Nanobody Edits Against a PaaI Family Thioesterase

The target is a PaaI family thioesterase from a Syntrophomonadaceae bacterium.

Target sequence: MSEIENRGLEEELFNVLVEHNLQAPFYNMLGLKPTGLGKGWARYSLTLNRQHCNAQGIPHGGVIATMADTAMGNALGTMGIRPLTAELTLHLINSPQVGAQVVVEAEVVSTGSRLGFTKAIVTCEGRIVATAQGCFVNAGPVGP

Starting nanobody: EVQLVESGGGLVQAGGSLRLSCVASGITFPLLDMAWYRQPPGNERDWVATISLLAPFYADSVKGRFTVSRDNAKNTLYLQMNSLEPEDTATYYCWDWHRKIWGQGTLVTVSS

This is the structural model for those sequences.
Amino acid sequence: MSEIENRGLEEELFNVLVEHNLQAPFYNMLGLKPTGLGKGWARYSLTLNRQHCNAQGIPHGGVIATMADTAMGNALGTMGIRPLTAELTLHLINSPQVGAQVVVEAEVVSTGSRLGFTKAIVTCEGRIVATAQGCFVNAGPVGP
Amino acid sequence: EVQLVESGGGLVQAGGSLRLSCVASGITFPLLDMAWYRQPPGNERDWVATISLLAPFYADSVKGRFTVSRDNAKNTLYLQMNSLEPEDTATYYCWDWHRKIWGQGTLVTVSS
């Protein structure tokens, strides 16, 4: 039974997006998991471990940035858009602890023929870890 | 121990309204990603609506008729159901995604 919730996507698109995510080498290296997909919306989770930390043992901001970028791009994917990151803005607010499950939600703000605009919020047990905004190039349709 | 308890179901005529509640107890952090699902008689459990930190999300079959909301002062999730149709007849369940728990369900019957 799949852990990834389908919130109203056509089954063909949902399956394509899920397959792309499960095969993504960078997501697998980080342990970044899709947990929900809906039209213009995506949710991912990651359980932090020591491999996600900087030299001081603090979770690396780049891991949080990757979570936001991934969720925002896949939110556009649910709209049938293959996204290429053009701009990512991240505000790191609170550092989560090693061992914590960190969750990101993203939604599409606006789309056009050339660009997609998104936002994301990253949390840990309801406490805000980060906020993000993204601008993506529309690289054409998501395809089989 | 965390528990979710739904209430507010019942028999209603087509075109009517009901408000469902899902009260959480034993929680150590607020309600976050919450959802309503429904199981029509003899069928699988279908997604109805989700509320998260961002915008709420609705199945096409209920969009414009149902509204999900959350009141963390009362640890309660709501589903306002308007313009009910016989096809809305089902047992309605709340789901807490973070805690991975279901409520026990509340039956809604919409008569024609």
């Amino acid at each position: 039974m799949s852990e990834i919730e389908n919130r109203g996507l056509e089954e063909e698109l949902f399956n394509v997006l899920v397959e792309h995510n499960l095969q993504a080498p960078f997501y697998n290296m980080l342990g970044l998991k899709p947990t929900g997909l809906g039209k213009g919306w995506a949710r991912y989770s990651l359980t932090l471990n020591r491999q996600h930390c900087n030299a001081q043992g603090i979770p690396h901001g780049g891991v949080i940035a990757t979570m936001a970028d991934t969720a925002m791009g896949n939110a556009l994917g649910t709209m049938g858009i293959r996204p290429l990151t053009a701009e990512l803005t991240l505000h790191l607010i609170n550092s989560p602890q090693v061992g914590a499950q960190v969750v990101v939600e993203a939604e599409v703000v606006s789309t056009g023929s050339r660009l997609g605009f998104t936002k994301a919020i990253v949390t840990c047990e309801g406490r805000i870890v980060a906020t993000a905004q993204g601008c993506f190039v529309n690289a054409g349709p998501v395809g089989p | 121990e965390v528990q979710l308890v739904e209430s507010g179901g019942g028999l209603v005529q087509a075109g009517g309204s009901l408000r469902l509640s899902c009260v959480a107890s034993g929680i150590t952090f607020p309600l976050l990603d919450m959802a309503w699902y429904r199981q029509p008689p003899g069928n699988e459990r279908d997604w109805v609506a989700t509320i998260s930190l961002l915008a709420p999300f609705y199945a096409d079959s209920v969009k414009g008729r149902f509204t999900v909301s959350r009141d963390n002062a009362k640890n309660t999730l709501y589903l306002q159901m308007n313009s009910l149709e016989p096809e809305d007849t089902a047992t309605y369940y709340c789901w807490d995604w973070h805690r991975k728990i279901w409520g026990q369900g509340t039956l809604v019957t919409v008569s024609s």

No protein described here was made or tested; the structures and the binding outcomes are all computed.

1. Problem: The parent sequence, meaning the best design so far, is at this point the starting nanobody. Counting straight along its chain, residue 57 lies in the second binding loop, CDR2. What happens with the edit Phe57 to Leu, which swaps a flat aromatic ring for a smaller, flexible greasy side chain?

Solution: The mutant is a better predicted binder than the parent sequence, so Leu57 is carried forward. In the parent model, Phe57 packs against the target's Arg7, Gly38 and Trp41; Leu57 keeps only Trp41. Elsewhere, the binder's Asp33 adds a salt bridge to Arg7, Trp47 reaches Gly8, and the backbone of Ala55 hydrogen-bonds to Glu107, while Leu53 loses Thr123. A likely reason is that the smaller side chain still covers Trp41 while its neighbors settle into new contacts.

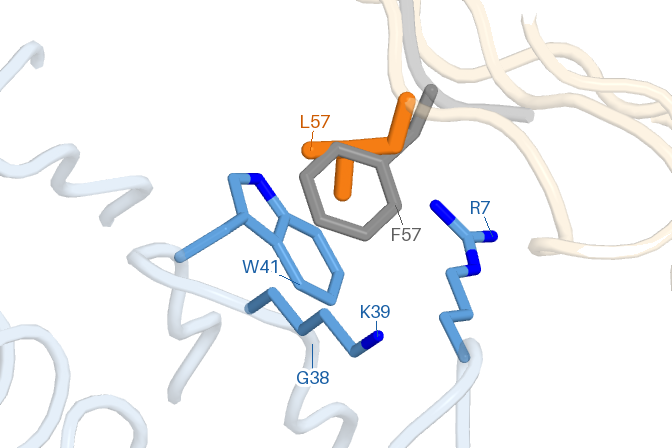
Close-up of Phe57 to Leu, with the old side chain in gray, the new one in orange and the target's Arg7, Gly38, Lys39 and Trp41 in blue. Dashes in these pictures mark polar contacts in a single prediction; the discussion ignores those that don't recur across predictions.

2. Problem: Trp97 sits in CDR3, the third binding loop. What does the edit Trp97 to His do, trading a large aromatic side chain for a smaller, more polar ring?

Solution: This mutant scores far below the parent sequence in predicted binding, and Trp97 stays. In the parent model, Trp97 lies against the target's Thr35, Arg43 and Val103. With His97 the model settles on no trustworthy placement, so there are no new contacts to read. Histidine probably offers too little greasy surface to replace the tryptophan here.

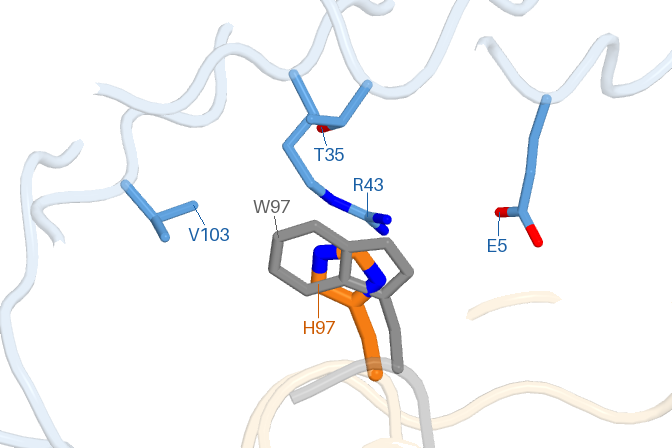
Close-up of Trp97 to His, with the target's Glu5, Thr35, Arg43 and Val103.

3. Problem: Three edits arrive together: Ala35 to Gly in CDR1, and Leu53 to Tyr and Leu57 to Phe in CDR2. The last restores the starting residue at 57. How does the combination compare?

Solution: It is a poorer predicted binder than the parent sequence, and none of the three edits is kept. Tyr53 actually gains modelled contacts: it keeps the target's Ile121, adds Thr123, and hydrogen-bonds to the backbone of Gly126. Phe57 touches Lys39 as well as Trp41, and the binder's Tyr37 now packs on Glu5. Against that, Gly35 loses a faint touch on Arg7, the Ala55 backbone loses its hydrogen bond to Glu107, and Trp95 loses its own to Glu5. Those lost polar contacts may outweigh the gains, but the trial cannot say which edit is responsible.

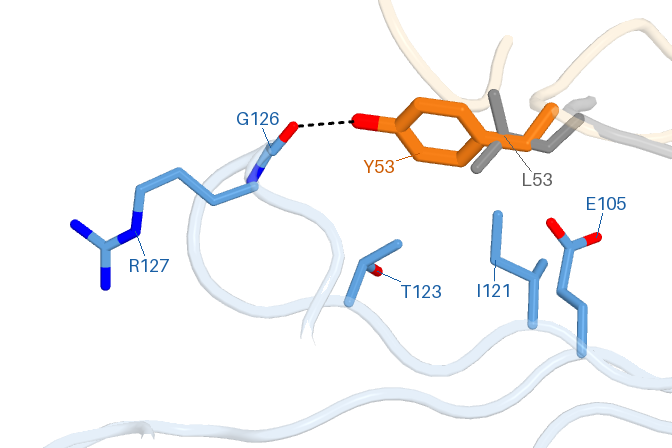
Close-up of Leu53 to Tyr, one of the three edits, with the target's Glu105, Ile121, Thr123, Gly126 and Arg127.

4. Problem: Asp33 is a negatively charged residue in CDR1. What follows from the edit Asp33 to Ser, which keeps a small polar side chain but removes the charge?

Solution: Predicted binding falls far below that of the parent sequence, and Asp33 remains. Before the edit, Asp33 forms modelled salt bridges with the target's Arg7 and Arg43, though it also sits near the like-charged Glu105. Ser33 gives no pose the model trusts. The plainest inference is that the negative charge matters: serine can't form a salt bridge with either arginine, and relief from Glu105 doesn't make up for that.

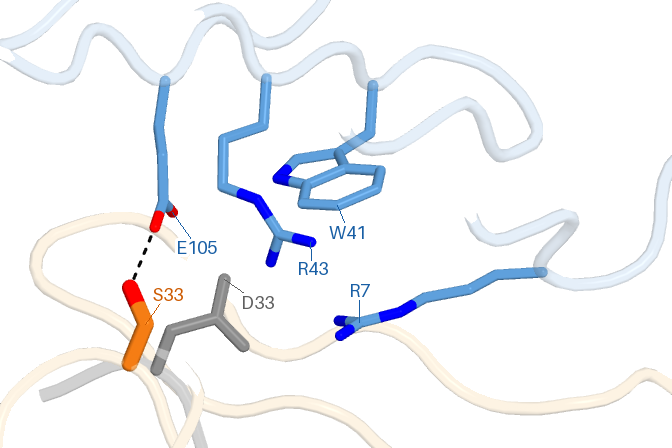
Close-up of Asp33 to Ser, with the target's Arg7, Trp41, Arg43 and Glu105.

5. Problem: Ser52 is a small polar residue in CDR2. Can the position take the edit Ser52 to Met, a longer and greasier side chain?

Solution: The mutant is a far poorer predicted binder, so the parent sequence stands. Ser52 hydrogen-bonds to the target's Glu105 in the parent model, while Met52 yields no reliable placement. Methionine's side chain is bulkier and cannot make that hydrogen bond, so size, lost polarity or both could lie behind the drop.

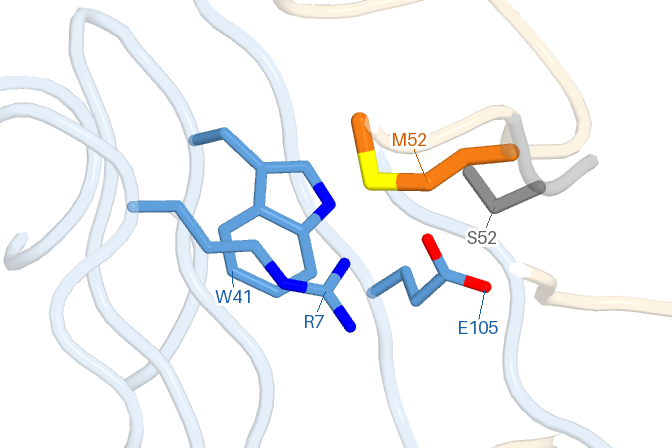
Close-up of Ser52 to Met, the mutant laid onto the earlier design's pose, with the target's Arg7, Trp41 and Glu105.

6. Problem: Phe29 sits in CDR1. How much changes with the edit Phe29 to Gly, which removes the side chain altogether?

Solution: Very little: the mutant scores about level with the parent sequence in predicted binding, and Phe29 is retained. Phe29 packs against the target's Glu125, whereas Gly29 has no lasting contact with the target. The contact therefore seems to contribute little, perhaps because a greasy ring has no charge or hydrogen bond to offer a glutamate.

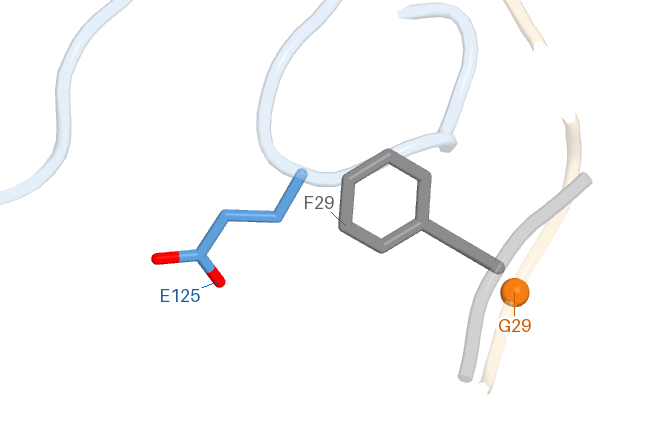
Close-up of Phe29 to Gly, with the target's Glu125.

7. Problem: Another three edits come as a set: Asp33 to Ser in CDR1, with Ser52 to Lys and Ala55 to Ser in CDR2. Together they remove a negative charge and add a positive one. What is the effect?

Solution: The set scores far below the parent sequence in predicted binding and is dropped. Three modelled links are at stake: the salt bridges from Asp33 to the target's Arg7 and Arg43, the hydrogen bond from Ser52 to Glu105, and the one from the Ala55 backbone to Glu107. None of the new residues has a dependable pose. Losing the charge at 33 probably contributes, since that edit alone also does badly; the shares of Lys52 and Ser55 remain unknown.

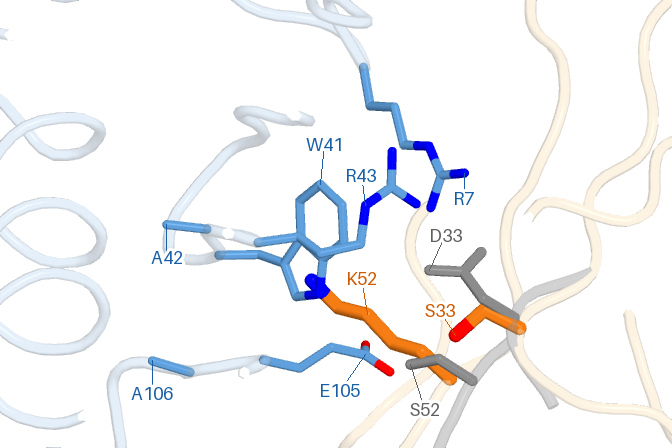
Close-up of Asp33 to Ser and Ser52 to Lys, the mutant laid onto the earlier design's pose, with the target's Arg7, Trp41, Ala42, Arg43, Glu105 and Ala106.

8. Problem: Leu53 lies in CDR2. What does the edit Leu53 to Trp bring, with its much larger aromatic side chain?

Solution: It makes a far poorer predicted binder than the parent sequence, and Leu53 is kept. The leucine packs on the target's Ile121, a greasy partner for a greasy side chain. Trp53 is also largely greasy, yet the model finds no confident home for it. Size is the likelier obstacle.

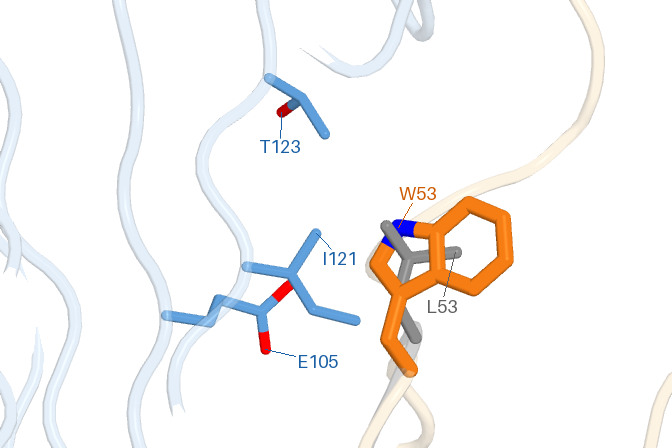
Close-up of Leu53 to Trp, the mutant laid onto the earlier design's pose, with the target's Glu105, Ile121 and Thr123.

9. Problem: The edit at the same CDR2 position is now Leu53 to Ile. The two side chains have the same atoms, branched differently. Does the difference matter?

Solution: In the prediction it does: the mutant scores below the parent sequence, which continues unchanged. Both Leu53 and Ile53 pack on the target's Ile121, so the listed contacts do not explain the drop. The position may be sensitive to side-chain shape as well as greasiness.

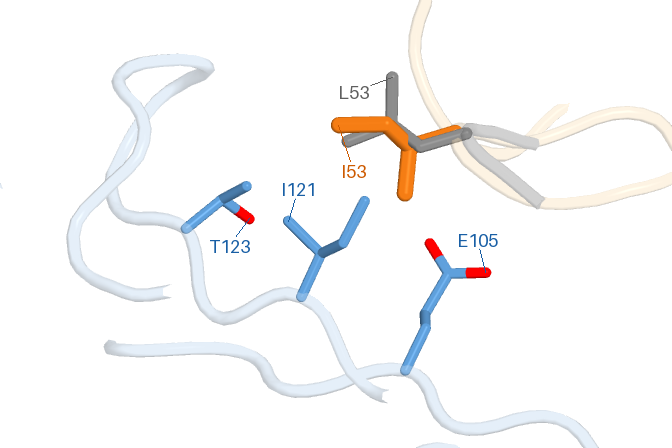
Close-up of Leu53 to Ile, with the target's Glu105, Ile121 and Thr123.

10. Problem: Back at position 52 in CDR2, what if the side chain is taken away, with the edit Ser52 to Gly?

Solution: The result is a better predicted binder, and the parent sequence now carries Gly52 alongside Leu57. Ser52's hydrogen bond to the target's Glu105 is gone, leaving a faint touch. In its place, the backbones of Leu53 and Leu54 both hydrogen-bond to Glu105. Tyr37 exchanges a hydrogen bond to Glu5 for one to Arg7, while Asp33 loses its salt bridge to Arg7 and Thr50 its packing there. One reading is that the new backbone bonds compensate for the lost serine bond.

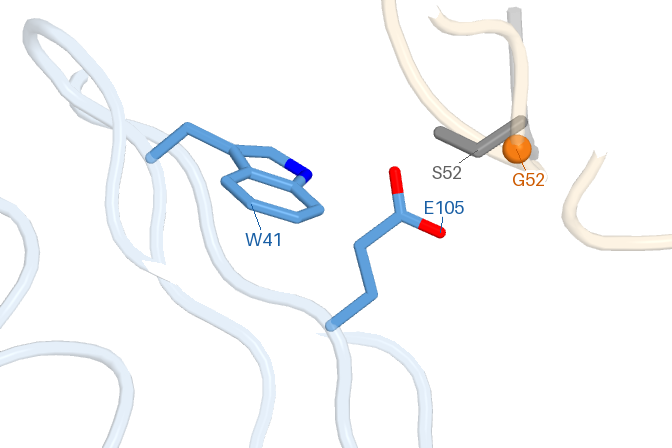
Close-up of Ser52 to Gly, with the target's Trp41 and Glu105.

11. Problem: Three edits span all three loops: Asp33 to Tyr in CDR1, Gly52 to Tyr in CDR2 and Trp97 to Glu in CDR3. How does this mutant fare?

Solution: It falls far below the parent sequence in predicted binding, and nothing from it is adopted. In the parent model, Asp33 lies near the like-charged Glu105, Gly52 grazes that same glutamate, and Trp97 packs on the target's Thr35, Arg43 and Val103. All three replacements lack a credible pose. Glu97 gives up a large greasy surface, a probable cost, but the trial can't divide the loss among the edits.

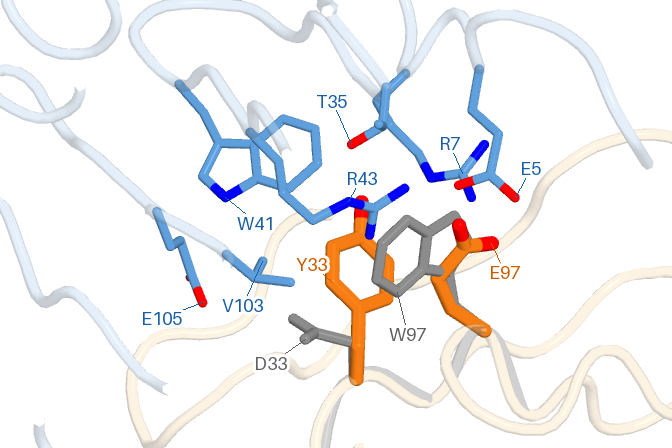
Close-up of Trp97 to Glu and Asp33 to Tyr, the mutant laid onto the earlier design's pose, with the target's Glu5, Arg7, Thr35, Trp41, Arg43, Val103 and Glu105.

12. Problem: Three more edits are combined: Phe29 to Tyr in CDR1, and Gly52 to Ser and Pro56 to Thr in CDR2. The middle one brings back the original serine. What does the model make of them?

Solution: This mutant scores above the parent sequence in predicted binding, so Tyr29, Ser52 and Thr56 join Leu57. Tyr29 packs on the target's Glu125, which Phe29 had only grazed, and Ser52 regains its hydrogen bond to Glu105. Position 56 has no lasting contact before or after. Ala55 trades its backbone hydrogen bond to Glu107 for packing on Trp41. The added polar groups may help beside the two glutamates, but credit belongs to the set.

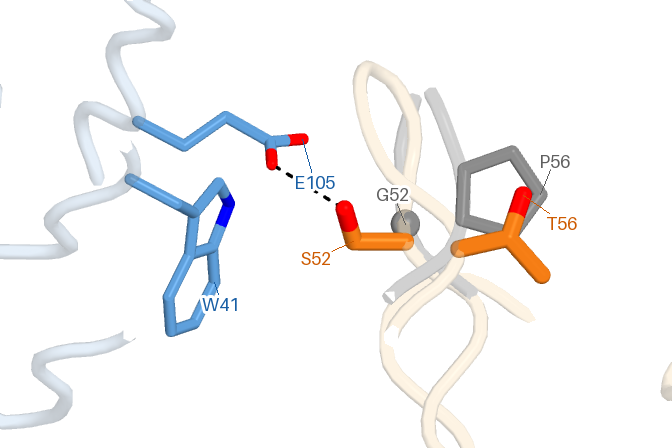
Close-up of Gly52 to Ser and Pro56 to Thr, with the target's Trp41 and Glu105.

13. Problem: His98 is in CDR3. What does the edit His98 to Tyr, a larger aromatic side chain with a hydroxyl group, achieve?

Solution: The two designs come out about equal in predicted binding, and the parent sequence keeps His98. Both residues pack on the target's Val103, and Tyr98 adds a hydrogen bond to Thr123. Why that extra bond brings no predicted gain is not clear from the contacts.

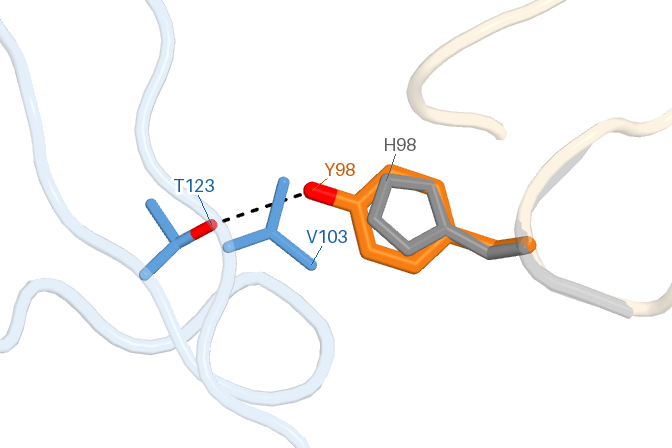
Close-up of His98 to Tyr, with the target's Val103 and Thr123.

14. Problem: Leu57 in CDR2 is tested with a slightly shorter greasy side chain, by the edit Leu57 to Val. Is the smaller residue enough?

Solution: Not according to the model: this is a far poorer predicted binder, and Leu57 stays. Leucine packs on both Arg7 and Trp41 of the target, while Val57 holds only Arg7. Ala55 also loses Trp41, and Tyr37 its hydrogen bond to Arg7. Thr50 swaps its hydrogen bond from Arg7 to Glu5, though it now packs on Arg7, and Ser52 gains a hydrogen bond to Arg7. Valine is probably too short to cover the tryptophan.

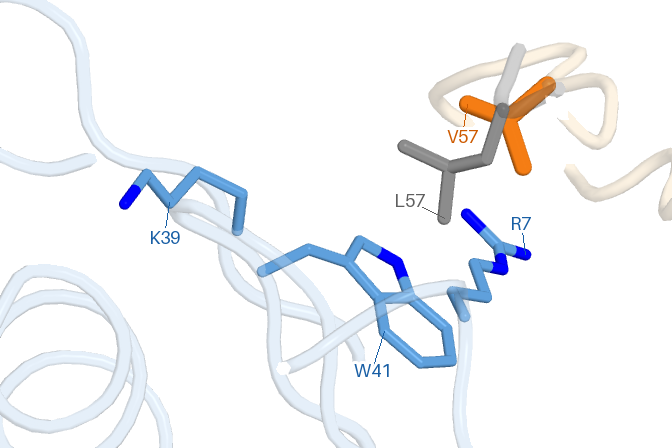
Close-up of Leu57 to Val, with the target's Arg7, Lys39 and Trp41.

15. Problem: Ala55, also in CDR2, has one of the smallest side chains. What comes of the edit Ala55 to His, which puts a polar ring there?

Solution: The mutant is a far poorer predicted binder than the parent sequence, and Ala55 is kept. The alanine packs on the target's Trp41; His55 has no placement the model trusts. The added bulk is the simplest explanation, though the change in polarity could also play a part.

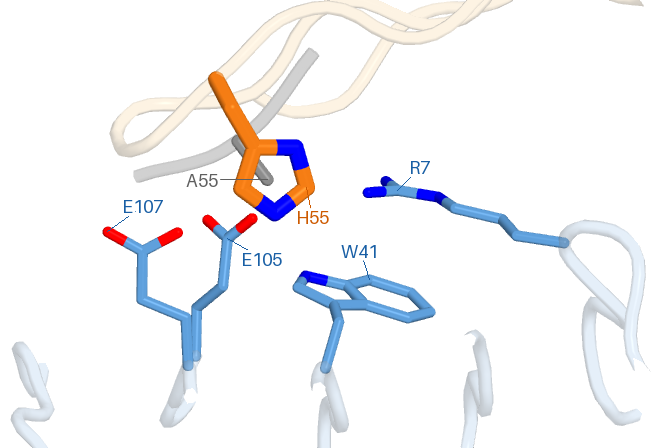
Close-up of Ala55 to His, with the target's Arg7, Trp41, Glu105 and Glu107.

The overall best design is therefore the mutant with Tyr29, Thr56 and Leu57, and with the original Ser52. It is a far better predicted binder than the starting nanobody, though its modelled interface earns only moderate confidence.

Final nanobody: EVQLVESGGGLVQAGGSLRLSCVASGITYPLLDMAWYRQPPGNERDWVATISLLATLYADSVKGRFTVSRDNAKNTLYLQMNSLEPEDTATYYCWDWHRKIWGQGTLVTVSS

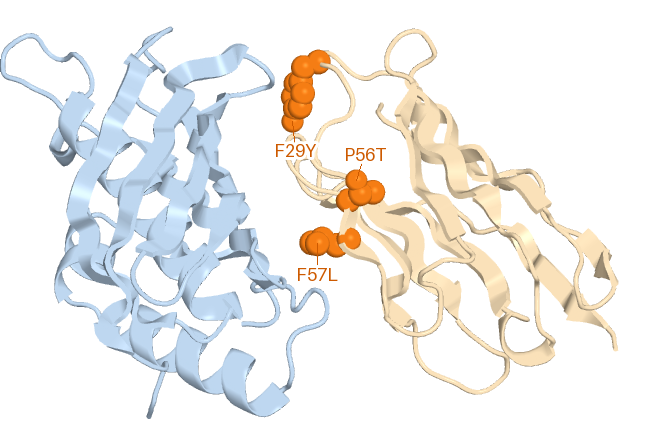
The whole final complex, with the target in pale blue, the binder in pale orange and the side chains that differ from the start as orange spheres.

What this target wants from a binder

The predictions favor a negative charge at position 33, facing the target's Arg43 and at times Arg7; the one edit tested there alone, to serine, does far worse. They favor a large greasy aromatic at 97, over Thr35, Arg43 and Val103, and histidine is a poor substitute.

In CDR2, leucine is the best residue tried at 53, against Ile121, and at 57, against Trp41. Tryptophan and isoleucine both lose ground at 53, and valine does at 57. Phenylalanine at 57 is workable but predicted to be weaker. Positions 52 and 55 favor small residues: serine or glycine near Glu105, and alanine beside Trp41. Methionine at 52 and histidine at 55 are best avoided.

Positions 29 and 98 look more forgiving. Tyrosine at 29 appears in the best design, but it came with other edits, so its own value is unproven, as is that of Thr56. Finally, an added contact is no guarantee of a better predicted binder, as tyrosine at 98 shows.